# Varying a minibinder against a Hyphomicrobiales O-methyltransferase

The target is an O-methyltransferase from Hyphomicrobiales.

Target sequence: MNDPSARLTQLRARVVELARVQDPYAHIFAGKEFRRDYVAGRTMVWSTLFSDIRDTTTRVLEIGSKEGRSALFWLAFFARAHLTCVDLFPADDGGRFDRNLAAHGPRLRKIVGTSIRALGSLREENAVFDFVYVDGSHQRDDVMIDCLGAWRLLRDGGVMLIDDYTWKPDNPDAERVAPAVDTFLAWHGDAEIILKSHQVAVRKRPA

Starting binder: MKSSFMEWLRRNGESGDEEKIQAAFDVLLDAIDLAVRKGLLSEEDKDLLQKDILTNRGDPDKNKEFWKDFLKNE

Predicted structure:
């Protein structure tokens, strides 16, 4: 096929074919107080990508929980998991988080504070997680702190998901996610890449 | 039957709101990488699609045309 436009149209149709699968988690956001509806578009990707660990994931950490959008998904998808959520919860985010997650109290731990302090506390508790979602600051150094801190808490064979890899590509390196993630991956040969696009997902291979 | 994923893509990609349009492109980038994992695309085809998306999301005039074309056959 020599026509680039026709090839792109054909390739786009292949992605649409993948997207036609019904997402059983679309309903979990009904009646919740979110300013934006970003997570509903991601639930198909997440439920497909992480299907092999769904039933065995029992300890989940999230950095950057905000109003609890993704937290609702993690609790619904990982039905056997306890979720620890870390955020500064600025302005009304903490109140919305509490109301949105009210039904999940026994399965939920909210840590209000900076990720560096929360990760330090969790390490002192000898906390271990099967799955970690890093969705906090976009500042390079903060992203590196979050990735390193979360990696140390992640069990061998566990999965770390990192958001915003392609966010604002024209920003200086100090103000982007990608330069930190690239450096993290270069340092960790034991990180098996299972998604690398706007989000990066890696499995921690045993040494 | 229309999936919730395609409905979300239409709502955000055709919204006229740059932040919502950007979020739709971000999710589409991940769906393309997942499609390779599922054997629906080669790595070479992924590279072409992602380059196409990154080009379009950087140009507001091209954004509108991209989403109109992408969604017309759903």
């Amino acid at each position: 096929m020599n026509d680039p436009s026709a090839r792109l149209t054909q390739l786009r149709a292949r992605v649409v074919e993948l997207a036609r699968v019904q997402d059983p988690y679309a309903h979990i956001f009904a009646g919740k107080e979110f300013r934006r509806d970003y997570v509903a578009g991601r639930t198909m990707v997440w439920s497909t990508l992480f299907s092999d660990i769904r039933d065995t994931t029992t300890r989940v950490l999230e950095i950057g929980s905000k109003e609890g959008r993704s937290a609702l998904f993690w609790l619904a998808f990982f039905a056997r998991a306890h979720l620890t959520c870390v955020d500064l919860f600025p302005a009304d985010d903490g109140g919305r988080f509490d109301r949105n997650l009210a039904a999940h109290g026994p399965r939920l731990r909210k840590i209000v504070g900076t990720s560096i302090r929360a990760l330090g506390s969790l390490r002192e508790e000898n906390a271990v997680f099967d799955f970690v979602y890093v969705d906090g600051s976009h500042q390079r150094d903060d992203v590196m702190i979050d990735c390193l801190g979360a990696w140390r808490l992640l069990r061998d064979g566990g999965v770390m998901l990192i958001d915003d890899y392609t966010w604002k590509p024209d920003n200086p390196d100090a103000e982007r996610v990608a330069p930190a993630v690239d450096t993290f991956l270069a340092w960790h040969g034991d990180a098996e890449i299972i998604l690398k696009s706007h989000q990066v997902a890696v499995r921690k291979r045993p040494a | 039957m229309k999936s919730s994923f395609m409905e979300w893509l239409r709502r955000n990609g055709e919204s006229g709101d740059e932040e919502k349009i950007q979020a739709a492109f971000d999710v589409l980038l991940d769906a393309i990488d997942l499609a390779v994992r599922k054997g629906l695309l080669s790595e070479e085809d992924k590279d072409l699609l992602q380059k196409d998306i990154l080009t379009n999301r950087g140009d507001p005039d091209k954004n509108k045309e991209f989403w109109k074309d992408f969604l017309k056959n759903e």

Every structure and every effect on binding described here comes from computation, not from experiment.

## Variant 1: F5L

What happens when a smaller, aliphatic leucine replaces the phenylalanine in the binder's first helix?

Prediction: The variant scores level with the parent and is not kept. Like F5, the leucine packs against target A19, G41 and M44, and its backbone adds a hydrogen bond to A19. This patch seems to accept a nonpolar side chain with or without a ring.

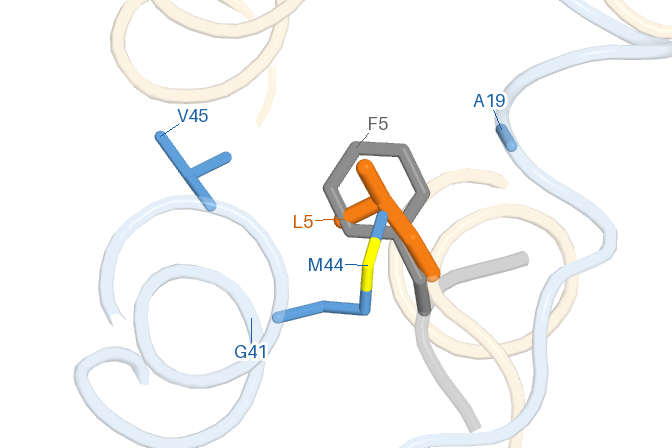
F5L beside target A19, G41, M44 and V45, with the old side chain gray, the new one orange and target residues blue. Throughout, dashed lines are the polar contacts of just the one model drawn; the discussion ignores those that don't recur across predictions.

## Variant 2: E74W

How does the binder fare with tryptophan in place of its terminal glutamate?

Prediction: Predicted binding hardly changes, so E74 stays. The glutamate has no stable partner on the target, whereas the tryptophan lies against target V16. A nonpolar contact at a potentially mobile chain end may be worth little.

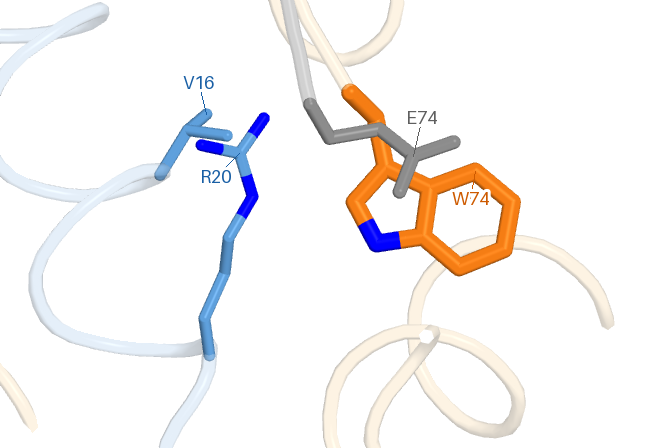
E74W with target V16 and R20.

## Variant 3: R11W

Does it matter whether position 11, in the binder's first helix, is charged or aromatic?

Prediction: The two score about equally, and the parent stands. R11 forms a salt bridge with target D37, while tryptophan makes no lasting contact. That bridge may be dispensable, though a new one between binder E74 and target R20 could be compensating.

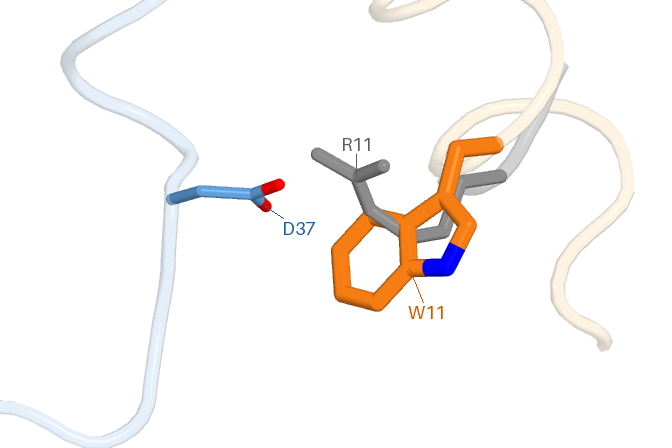
R11W with target D37.

## Variant 4: D30E

What follows from lengthening an acidic side chain in the binder's second helix by one carbon?

Prediction: This is a poorer predicted binder, and D30 is retained. Aspartate pairs with target R42 and hydrogen bonds to the backbones of H198 and Q199. Glutamate keeps the salt bridge and the Q199 bond but loses the bond to H198. Nearby, binder L29 and D33 lose their hydrogen bonds to target S197 and K196. The extra length probably disturbs a closely fitted polar network.

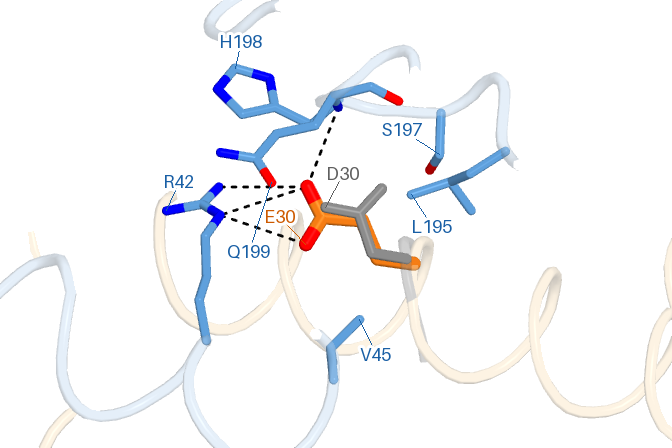
D30E among target R42, V45, L195, S197, H198 and Q199.

## Variant 5: L40M

How does methionine compare with leucine in the loop after the binder's second helix?

Prediction: Neither scores clearly above the other, so leucine remains. Both rest on target L18, which suggests that this contact tolerates either a branched or a straight nonpolar chain.

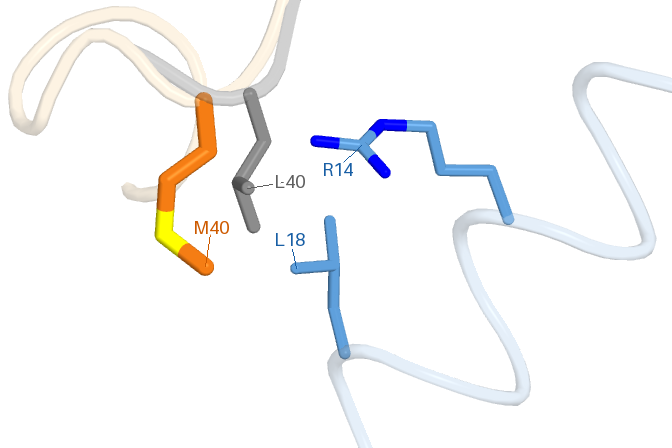
L40M with target R14 and L18.

## Variant 6: L34K

What does lysine do in place of leucine 34, in the binder's second helix?

Prediction: The variant scores far below the parent and is discarded. L34 nestles against target L18, V45, T48 and L49, a largely nonpolar helical surface. With lysine, no reliable binding arrangement emerges, so its contacts cannot be described. A likely cause is the cost of taking a charged group out of water without supplying a partner.

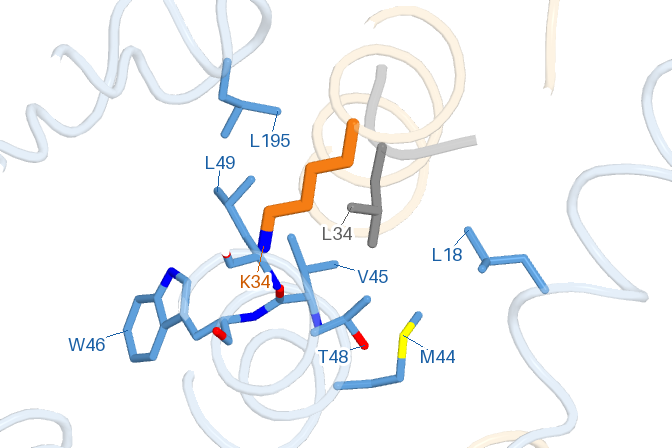
L34K laid onto the parent's pose, with target L18, M44, V45, W46, T48, L49 and L195.

## Variant 7: N12G

What is the effect of exchanging asparagine for glycine in the binder's first helix?

Prediction: N12G is a better predicted binder and becomes the parent. Neither residue contacts the target consistently. Elsewhere, binder L28, L40 and R57 gain packing against target L11, E17 and T166, respectively. Glycine permits unusual backbone angles and may let the binder settle differently, but the contacts at position 12 do not explain the gain.

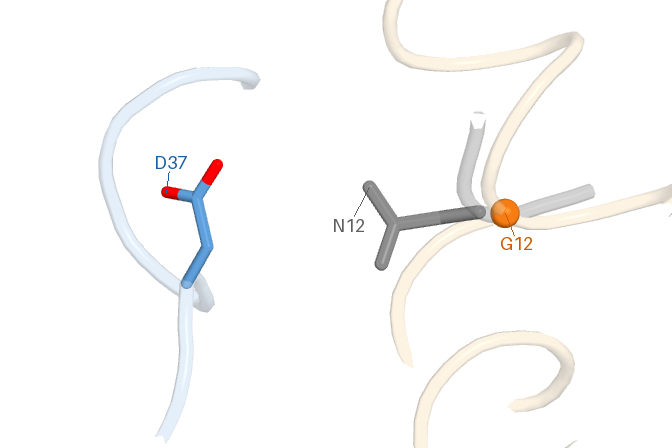
N12G with target D37.

## Variant 8: L34F

With G12 in place, how does an aromatic ring perform at binder position 34?

Prediction: It makes a much poorer predicted binder, and leucine stays. In this parent, L34 touches target L18, V45 and T48. Phenylalanine meets T48 and L49 instead, and the whole binder shifts, with its F5 leaving target V15 and its L28 and I32 leaving target L11. Taken with L34K, this suggests that the site needs both nonpolar character and something close to leucine's shape.

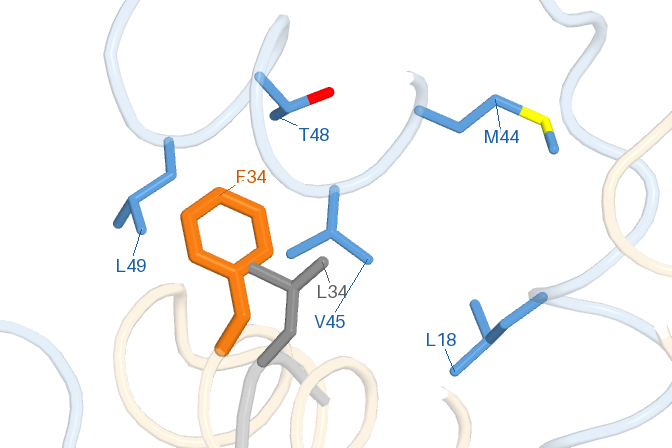
L34F with target L18, M44, V45, T48 and L49.

## Variant 9: D52E

Does moving from aspartate to glutamate at position 52, in the binder's third helix, make a difference?

Prediction: The score is essentially unchanged, and the mutation is left behind. The parent's D52 forms a salt bridge with target R7, while glutamate finds no regular partner. Binder R57 also loses its hold on target T166. Neither interaction appears decisive here.

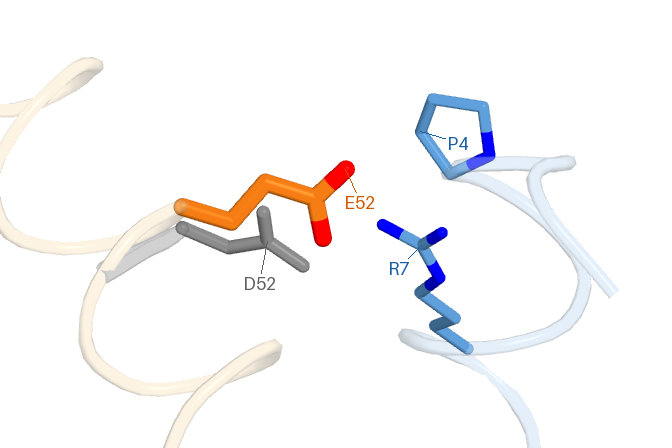
D52E with target P4 and R7.

## Variant 10: D45E

What does the same exchange do at position 45, earlier in that helix?

Prediction: This variant roughly ties with the parent, which is retained. D45 has no steady contact in the parent, whereas glutamate reaches target L11 and forms a salt bridge with R14. However, the binder shifts, losing the packing of its F5 on target V15 and of its L28 and I32 on target L11. Gains and losses may cancel.

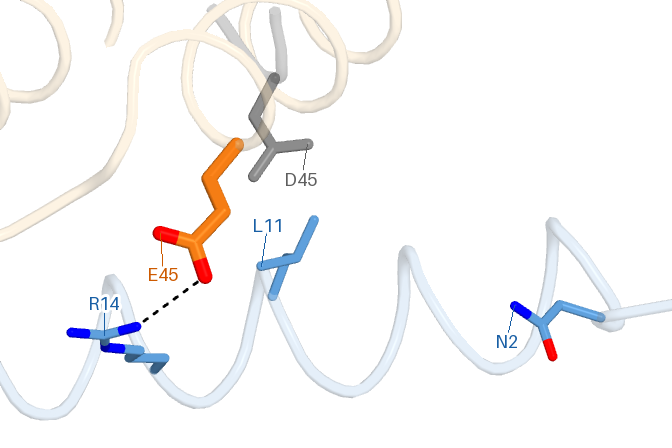
D45E with target N2, L11 and R14.

## Variant 11: D26S

How does a small, neutral serine compare with aspartate 26 in the binder's second helix?

Prediction: It scores much the same and is not adopted. D26 packs against target H198 and hydrogen bonds to it, but also lies near the like charge of target D164. Serine removes that charge pairing and still touches H198, though it hydrogen bonds to target R42 instead. Any relief from repulsion may be offset by losing the H198 bond.

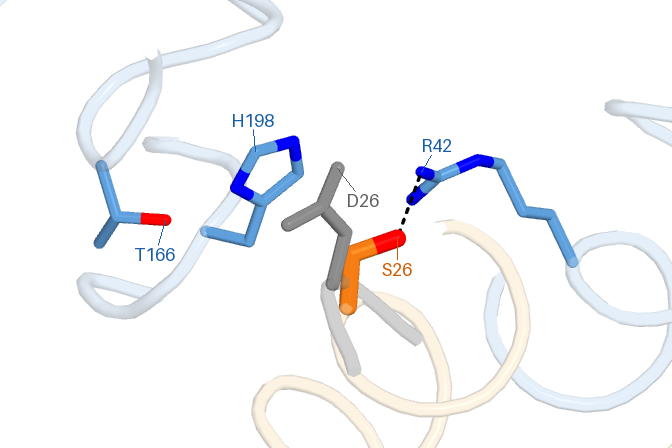
D26S with target R42, T166 and H198.

## Variant 12: F66M

What happens when methionine replaces phenylalanine 66 in the binder's fourth helix?

Prediction: The variant scores below the parent, so F66 stays. The ring packs against target L8, whereas methionine lies against R12. Binder F5 also loses target V15, and binder L28 and I32 lose target L11. A rigid ring may support the binder's packing along this target helix better than a flexible chain does.

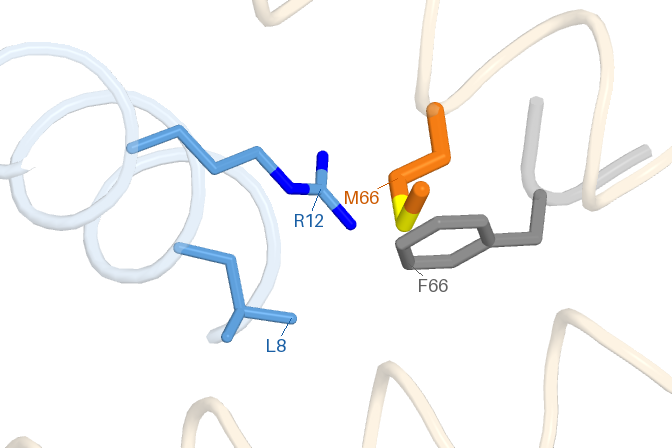
F66M with target L8 and R12.

## Variant 13: D26N

How does asparagine, the amide counterpart of aspartate, fare at binder position 26?

Prediction: D26N scores above the parent and is carried forward alongside N12G. Asparagine preserves both the packing and the hydrogen bond with target H198, while removing the negative charge near target D164. Serine also removes the charge but gives up that bond and brings no gain. The benefit therefore plausibly comes from neutrality combined with the reach to bond to H198.

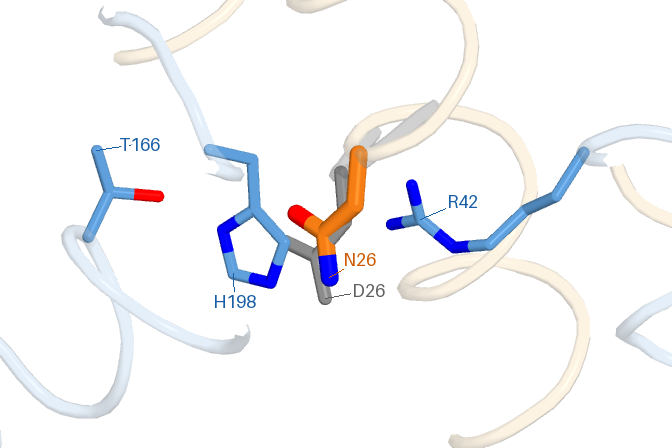
D26N with target R42, T166 and H198.

## Variant 14: D33L

What comes of swapping aspartate 33, in the binder's second helix, for a nonpolar leucine?

Prediction: The result is a poorer predicted binder than the N12G/D26N parent, and it is set aside. D33 lies against target L195 and S197 and hydrogen bonds to the backbone of K196. Leucine keeps only the L195 contact, and binder R37 loses its packing on target I194. Despite its nonpolar side chains, this target strand seems to need a partner for its backbone, which leucine's side chain cannot provide.

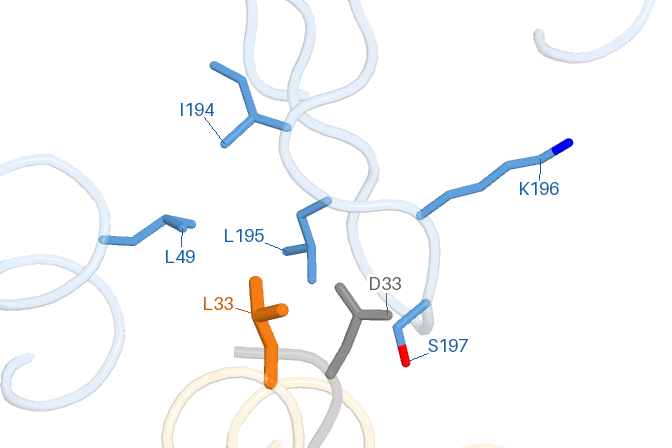
D33L with target L49, I194, L195, K196 and S197.

## Variant 15: R37P

One helical turn further along the binder, what does proline do in place of arginine?

Prediction: R37P scores below the parent and is dropped. R37 hydrogen bonds to the backbone of target I193 and stretches along I194 and L195. Proline makes no persistent contact, and the bond from binder D33 to target K196 disappears too. Lost reach and proline's tendency to distort helices could both contribute.

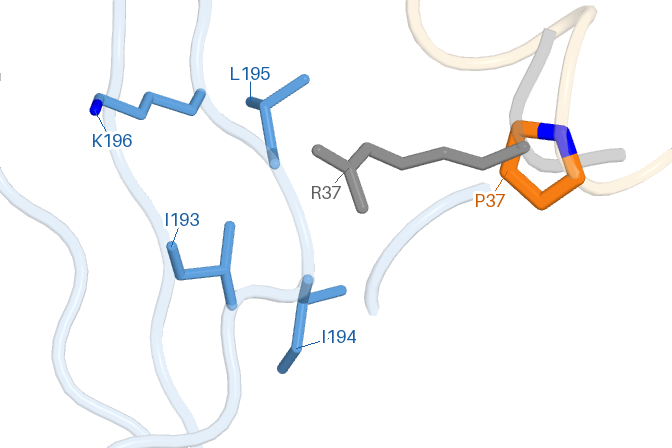
R37P with target I193, I194, L195 and K196.

## What this target wants from a binder

The best design is N12G/D26N, a far better predicted binder than the starting sequence, with a confidently modelled interface.

Final binder: MKSSFMEWLRRGGESGDEEKIQAAFNVLLDAIDLAVRKGLLSEEDKDLLQKDILTNRGDPDKNKEFWKDFLKNE

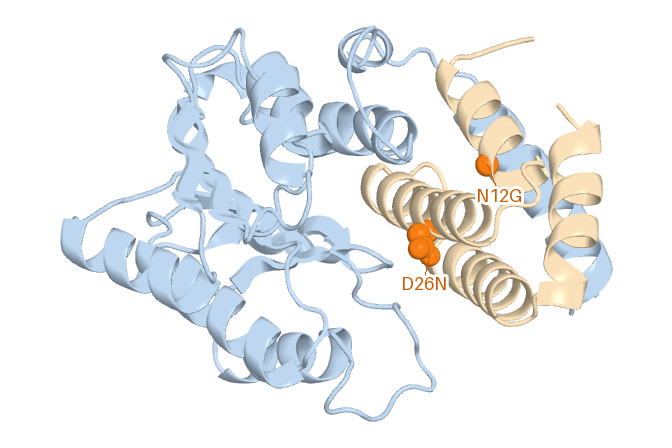
The final complex, with the target pale blue, the binder pale orange and the side chains that differ from the start as orange spheres.

The predictions favor an interface carried by the binder's second helix. Position 34 does best with leucine against target V45, T48 and L49. Along the target's strand and loop from I193 to Q199, they favor polar side chains that reach the backbone: aspartates at 30 and 33, and arginine at 37. At 26, the preference is for a neutral amide that bonds to target H198.

Outside that helix, the predictions favor phenylalanine over methionine at 66, and glycine over asparagine at 12, apparently for an indirect reason. Positions 5 and 40 accept the other nonpolar residues tried, while the mutations at 11, 45, 52 and 74 make little difference.

The changes they argue against are lysine or phenylalanine at 34, a longer acid at 30, leucine at 33, proline at 37 and a negative charge beside target D164.